Nanobody edits against the Rhizopus microsporus cyclin-dependent kinases regulatory subunit

The target was the cyclin-dependent kinases regulatory subunit from Rhizopus microsporus: MERVQKQKDVLDYEDKITYSSRYFDDIYEYRHVILPLEIARWLPHHGLMTEEECRALGVSQSVGWQHYMVHAPEPHILLFRRERDFLKKYPELAEKMKEEQEAKKREKEEELIKPRERDESMTTLSESSNAKPDAFVPEKP

The starting nanobody, numbered sequentially along its chain: EVQLVESGGGVVQPGGSLRLSCVASRINIRNSLIAWYRQTPGNQRDWLATILPPNITFYADSVKGRFTVSRDNAKNTVYLQMNSLRPEDTALYYCRDVITSYWGQGTLVTVSS

Here is the predicted structure of the unmutated complex.
């Protein structure tokens, strides 16, 4: 089924996702994330993705990044922004969003373990890393 | 308001080279996504190349290997180096600030014998 193939492609290729450093204007901080073709084929036909949808494609970054536009010639380059210094300005909101993200991740993992959706092709891959965790979020913001 | 001004167009023989310039004001190109397009009469604008911070570039297949996009942050200018020009490269060339969707006025390139 397409859902199984999507999950396999994400697991197989999430470590090939490329994350940029941040860049800034007076209002926003920005970054872009470049998806490999094997994941990019699962991009929605039109439009912007939610934070949850981006994470379902294997994107691993701190909370609050908005997929704010699509550059049509290269839709596999995900363009993100959030308010400049977001994590410093809103530490309590960021923690709440992180807790919500972790709760959704646990719920999704529990559904994957249910017997009717398991098969041999989903045998655990090695510990090869998920996409790089928020490597582009400065450690000291 | 953002302003982009293209220059460097002209008439060149097949196989020749030109370098186009896109001078920006009221934005800092160091942090901008700048794309080049071209347009022939009666057709939509065709995307050619994009440069993203810090200096990541992408090209349409039709120009890959012949065209190079670059920038000079000190001059707030993006360049399109066009080599091995062909008659089908004849067009009006535009730069665009992708985030604001501002377009320059264009510069004409004519490739003919």
């Amino acid at each position: 089924m397409e859902r199984v193939q999507k999950q396999k492609d994400v697991l197989d290729y999430e470590d090939k996702i490329t994350y940029s450093s941040r860049y800034f204007d007076d209002i926003y901080e920005y970054r872009h994330v470049i998806l490999p073709l094997e994941i990019a084929r699962w991009l929605p036909h039109h439009g912007l993705m939610t934070e949850e949808e981006c994470r379902a494609l294997g994107v691993s970054q701190s909370v609050g990044w908005q997929h704010y536009m699509v550059h049509a010639p290269e839709p596999h380059i995900l363009l993100f922004r959030r308010e400049r210094d977001f994590l410093k300005k809103y530490p309590e909101l960021a923690e709440k969003m992180k807790e919500e993200q972790e709760a959704k991740k646990r719920e999704k993992e529990e559904e994957l373990i249910k017997p009717r959706e398991r098969d041999e092709s989903m045998t655990t891959l090695s510990e090869s890393s998920n996409a790089k965790p928020d490597a582009f979020v400065p450690e000291k913001p | 308001e953002v302003q982009l001004v293209e220059s460097g167009g002209g008439v060149v023989q097949p196989g020749g080279s030109l370098r186009l310039s896109c001078v920006a004001s009221r934005i800092n190109i160091r942090n901008s996504l700048i794309a080049w397009y071209r347009q022939t009469p009666g057709n939509q604008r065709d995307w050619l190349a994009t440069i993203l911070p810090p200096n990541i570039t992408f090209y349409a297949d039709s120009v890959k290997g012949r065209f190079t996009v670059s920038r000079d942050n000190a001059k707030n200018t993006v360049y399109l180096q066009m080599n091995s020009l062909r008659p089908e490269d004849t067009a009006l060339y535009y730069c665009r600030d992708v985030i604001t969707s501002y377009w320059g006025q264009g510069t004409l390139v004519t490739v003919s014998s």

Every structure and binding effect described here was predicted by computation, not measured.

1. The first mutant was L52I+F58Y, in the binder's CDR2. L52 had packed against target strand residues H32 and I77, and F58 against target E74 and I77. With both edits in place, the binder was predicted to underperform the start, which remained the working design. No reliable pose emerged, so neither the earlier branch point of isoleucine nor the added hydroxyl of tyrosine could be singled out as the cause.

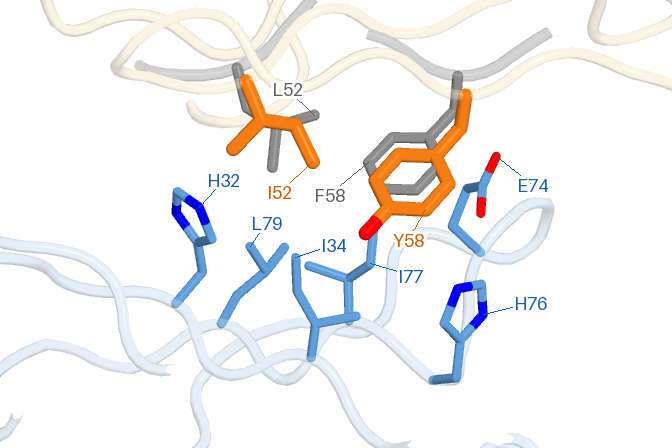
L52I+F58Y, with old side chains in gray, new ones in orange, and target residues including H32, E74 and I77 in blue. Dashes in these pictures mark polar contacts in a single prediction; the text counts only contacts that most of the models share.

2. L52Q alone put a polar amide in place of the leucine lying against target H32 and I77. This mutant lost predicted affinity and was dropped. Its placement on the target was uncertain, but glutamine was plausibly a poorer partner for the nonpolar side chain of I77.

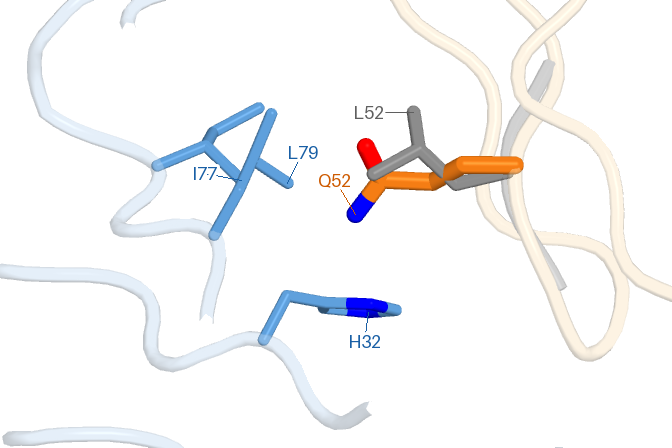
L52Q laid onto the working design's pose, beside target H32, I77 and L79.

3. Next came N55D+F58N, both in CDR2. Binder N55 had no consistent target contact, while F58 rested on target E74 and I77. This mutant was predicted to bind far more strongly and became the working design. N58 gave up I77 but packed against and hydrogen-bonded to E74, and binder T50 also gained a hydrogen bond to that loop glutamate. D55 still had no steady partner. Offering hydrogen-bond donors to the carboxylate was a likely benefit, though neither edit was tested alone.

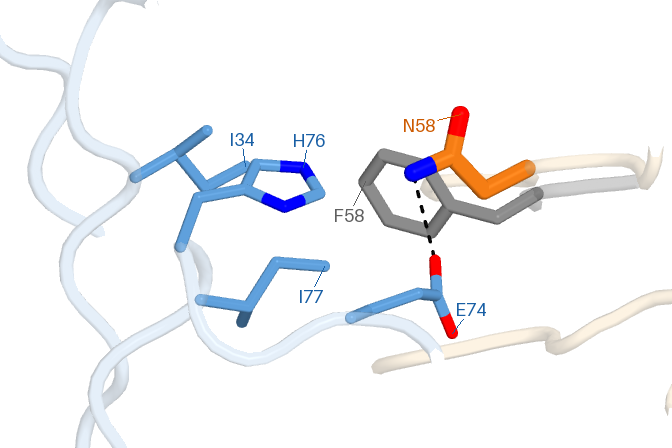
F58N with target I34, E74, H76 and I77.

4. V98Y enlarged a CDR3 valine that sat against target loop residues M69 and H71. Computed affinity fell sharply, so valine stayed. Y98 touched the same two residues, while binder L33 traded its contact with target Y23 for one with H71. The larger ring may have disturbed the neighboring fit, although those modest changes did not fully explain so large a loss.

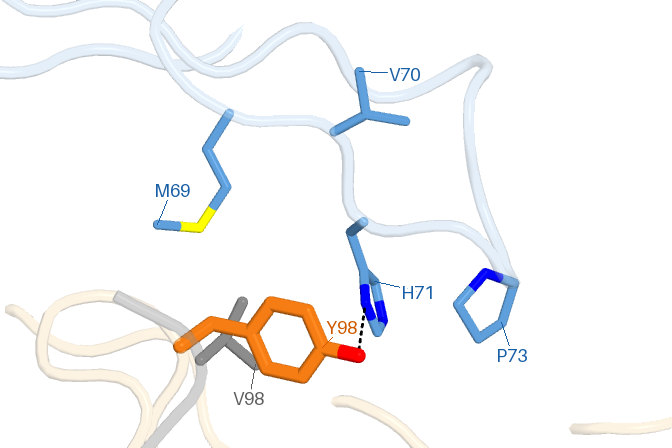
V98Y with target M69, V70, H71 and P73.

5. L33Y replaced a CDR1 leucine that, in the working design, touched both target loop residue Y23 and strand residue L79. Carrying this edit, the binder was predicted to bind far worse, and the mutant was discarded. There was no dependable pose to inspect. One reasonable inference was that a rigid phenol ring needed more room than this spot offered.

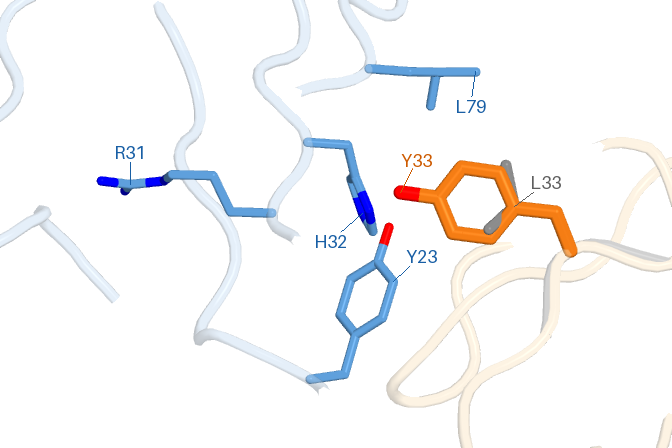
L33Y laid onto the working design's pose, near target Y23, R31, H32 and L79.

6. A35L lengthened a CDR1 alanine that only grazed target H71. The edit greatly reduced predicted binding and was not kept. The mutant could not be placed with confidence. The alanine's light contact may have reflected a tight space, with too little room for three more carbons.

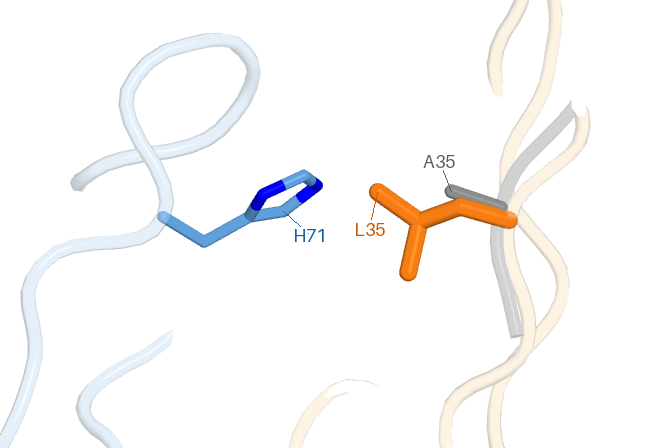
A35L beside target H71.

7. L52V shortened the CDR2 leucine that lay on target H32 and I77. With valine in place, the binder was expected to fall far short of the working design, so leucine stayed. No trustworthy pose was found, but a shorter, beta-branched side chain probably struggled to reach across those two strand residues.

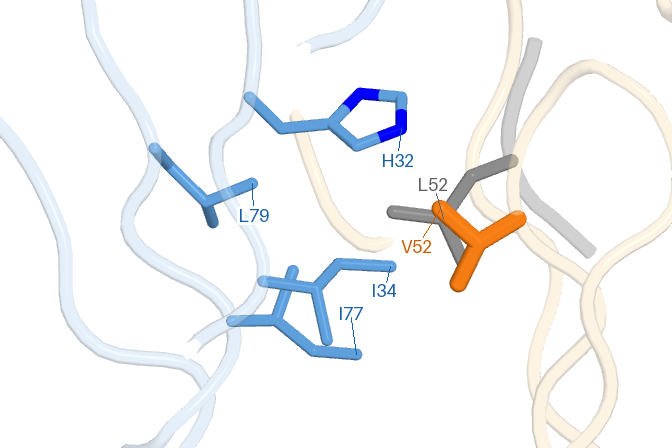
L52V with target H32, I34, I77 and L79.

8. L33Y+V98F put aromatic rings into CDR1 and CDR3, where L33 had contacted target Y23 and L79, and V98 target M69 and H71. The double mutant lost a great deal of predicted affinity and was set aside. Its contacts could not be assigned reliably. Since L33Y had already done badly alone, the result said little about phenylalanine at 98, except that it brought no rescue.

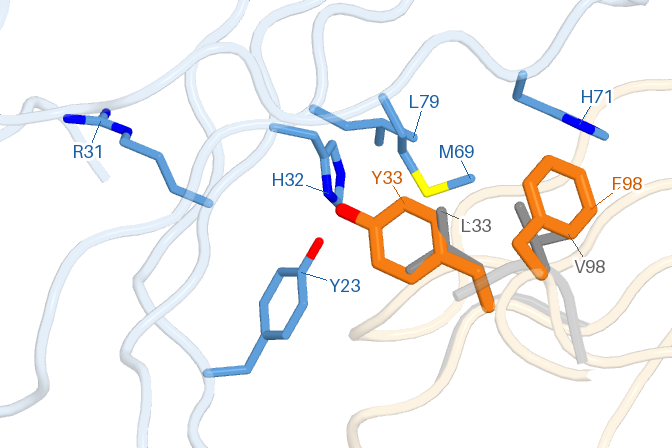
L33Y+V98F laid onto the working design's pose, with target residues including Y23, M69, H71 and L79.

9. N31Y changed a CDR1 asparagine that leaned on target Y23 and hydrogen-bonded to the backbone of target F24. This mutant was modelled as binding far more weakly, and asparagine was retained. Y31 still packed against Y23, but the backbone bond was gone. That suggested the short amide supplied a hydrogen-bond geometry that ring packing could not replace.

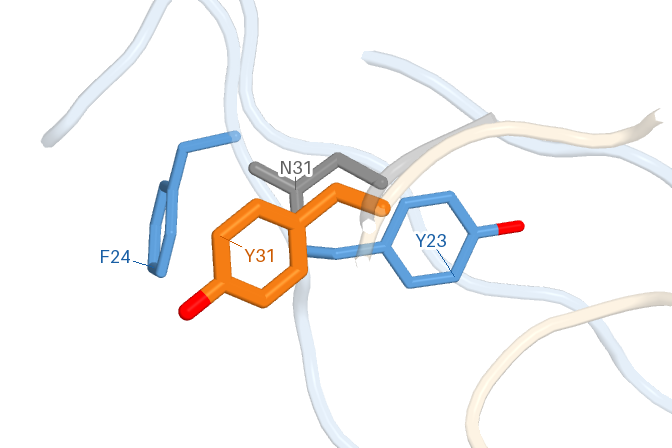
N31Y with target Y23 and F24.

10. L52Y swapped the CDR2 leucine on target H32 and I77 for an aromatic residue. Predicted affinity rose, and the edit joined N55D+F58N in the working design. Y52 kept both contacts and added packing and a hydrogen bond with target E74. Binder T50 gained packing against target H71, while the backbone of binder P53 lost a hydrogen bond to target H32. Tyrosine probably suited this mixed surface because its ring covered the strand residues and its hydroxyl could reach the glutamate, a combination neither glutamine nor valine offered.

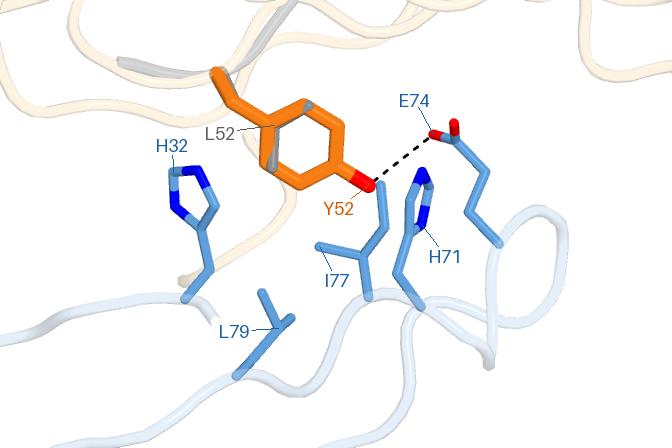
L52Y with target H32, H71, E74, I77 and L79.

11. L33A+P53M trimmed the CDR1 leucine touching target Y23 and L79, and replaced the CDR2 proline that also rested on Y23. Carrying both edits, the binder was computed to bind far worse, and neither was kept. The pose was unresolved. Alanine may have removed useful hydrophobic contact, and losing proline may have loosened CDR2, but the two effects could not be separated.

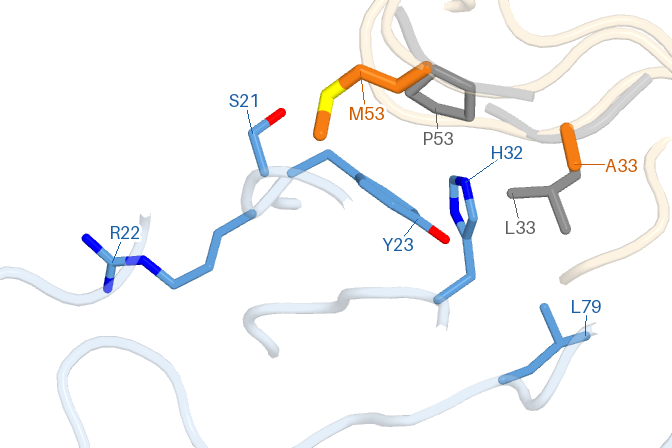
L33A+P53M laid onto the working design's pose, with target residues including Y23, H32 and L79.

12. I99G removed a CDR3 side chain that only brushed target Y30, Y68 and M69. The edit reduced predicted binding, so isoleucine stayed. The G99 backbone hydrogen-bonded to target Y68, and the binder shifted. Its L33 moved from target Y23 and L79 to H32 and I77, its T50 gained packing against target E74, and its N31 lost the bond to the target F24 backbone. Glycine's flexibility may have allowed an arrangement whose new contacts did not repay the lost ones.

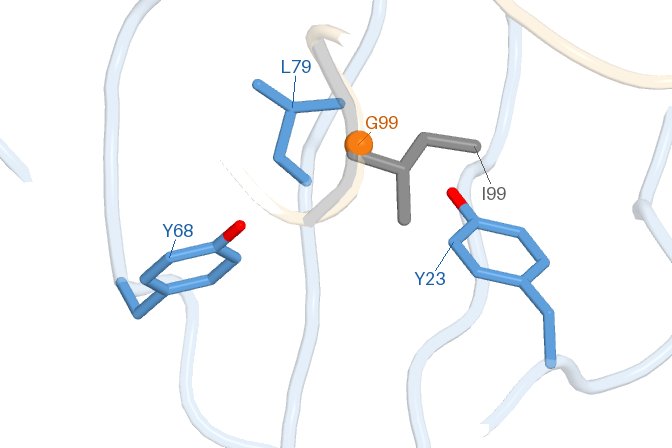
I99G with the earlier binder laid onto the new pose, near target Y23, Y68 and L79.

13. Y52R replaced the CDR2 tyrosine that lay against target H32, E74 and I77 and hydrogen-bonded to E74. With arginine in place, the binder was predicted to trail the working design by a wide margin, and tyrosine was kept. R52 made no salt bridge to E74 and merely skimmed target I34 and I77. The pose moved, costing binder N31 its bond to target F24, and binder L33 its contacts with target Y23 and L79. A flexible, charged chain apparently could not stand in for nonpolar packing, even with an acid nearby.

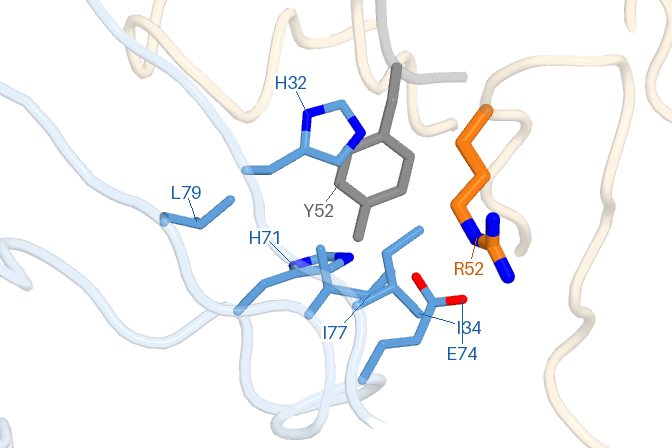
Y52R with target residues including H32, I34, E74 and I77.

14. L33I changed the branching of the CDR1 residue that contacted target Y23 and L79. The mutant gained predicted affinity and became the working design. I33 held on to L79 but no longer packed against Y23, so the contacts did not explain the gain. Perhaps beta branching steadied the binder locally while preserving a suitable size and hydrophobicity.

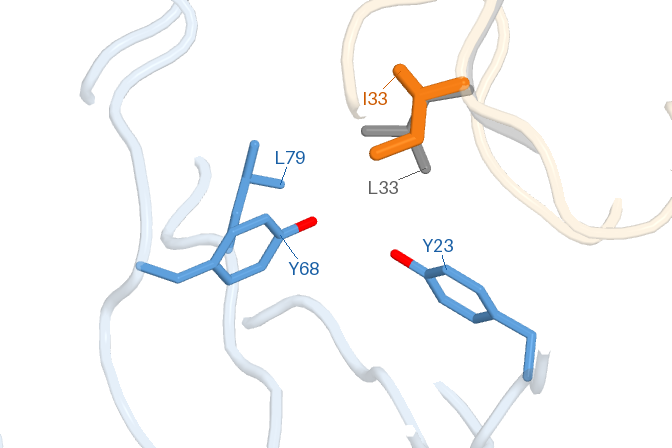
L33I with target Y23, Y68 and L79.

15. N31K put a long, charged side chain where the CDR1 asparagine had packed against target Y23 and bonded to the target F24 backbone. This mutant was predicted to bind more weakly and was dropped. K31 made only glancing contact with either residue, and binder I99 lost the packing it had by then made against target Y30. As with tyrosine at this position, the missing backbone hydrogen bond was a likely cause.

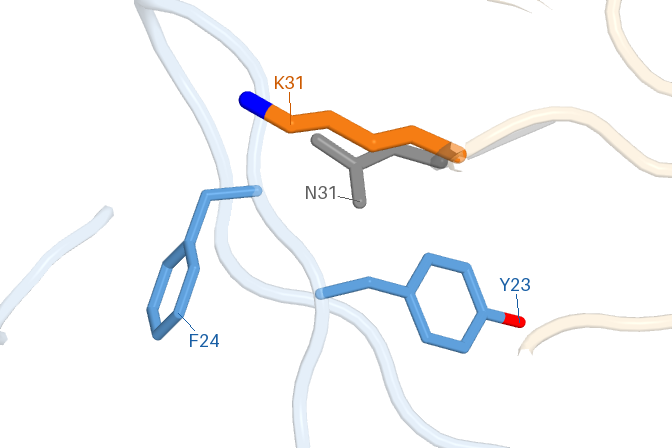
N31K with target Y23 and F24.

The best design overall carried L33I+L52Y+N55D+F58N. It had a confidently modelled interface and was predicted to bind far better than the start.

Its sequence was: EVQLVESGGGVVQPGGSLRLSCVASRINIRNSIIAWYRQTPGNQRDWLATIYPPDITNYADSVKGRFTVSRDNAKNTVYLQMNSLRPEDTALYYCRDVITSYWGQGTLVTVSS

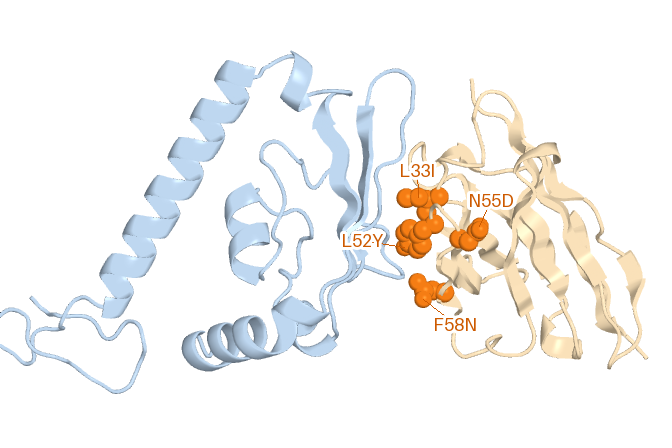
The whole final complex, with the target in pale blue, the binder in pale orange, and the side chains of L33I+L52Y+N55D+F58N as orange spheres.

Taken together, the predictions favored surrounding target E74 with neutral hydrogen-bond donors from CDR2. Binder T50, Y52 and N58 all bonded to it, with T50 also bonding to target H71 and the Y52 ring covering target H32 and I77. Binder D55 arrived together with N58 and made no steady contact, so its own value remained unknown.

In CDR1, the predictions favored asparagine at 31, bonded to the target F24 backbone, and a medium-sized aliphatic residue at 33 against target L79, with isoleucine the best of those tried. Compact side chains, binder A35 and V98, were preferred near target H71, and binder I99 supplied nonpolar contact with target Y30. Binder P53 packed against target Y23 and again showed its backbone bond to target H32 in the final model, while framework W47 lay against target P73 and E74. Neither was tested on its own.

The changes to avoid, by these predictions, were added bulk at binder positions 33, 35 and 98, replacing N31 with tyrosine or lysine, glycine at 99, and a short or flexible polar side chain at 52, whether valine, glutamine or arginine.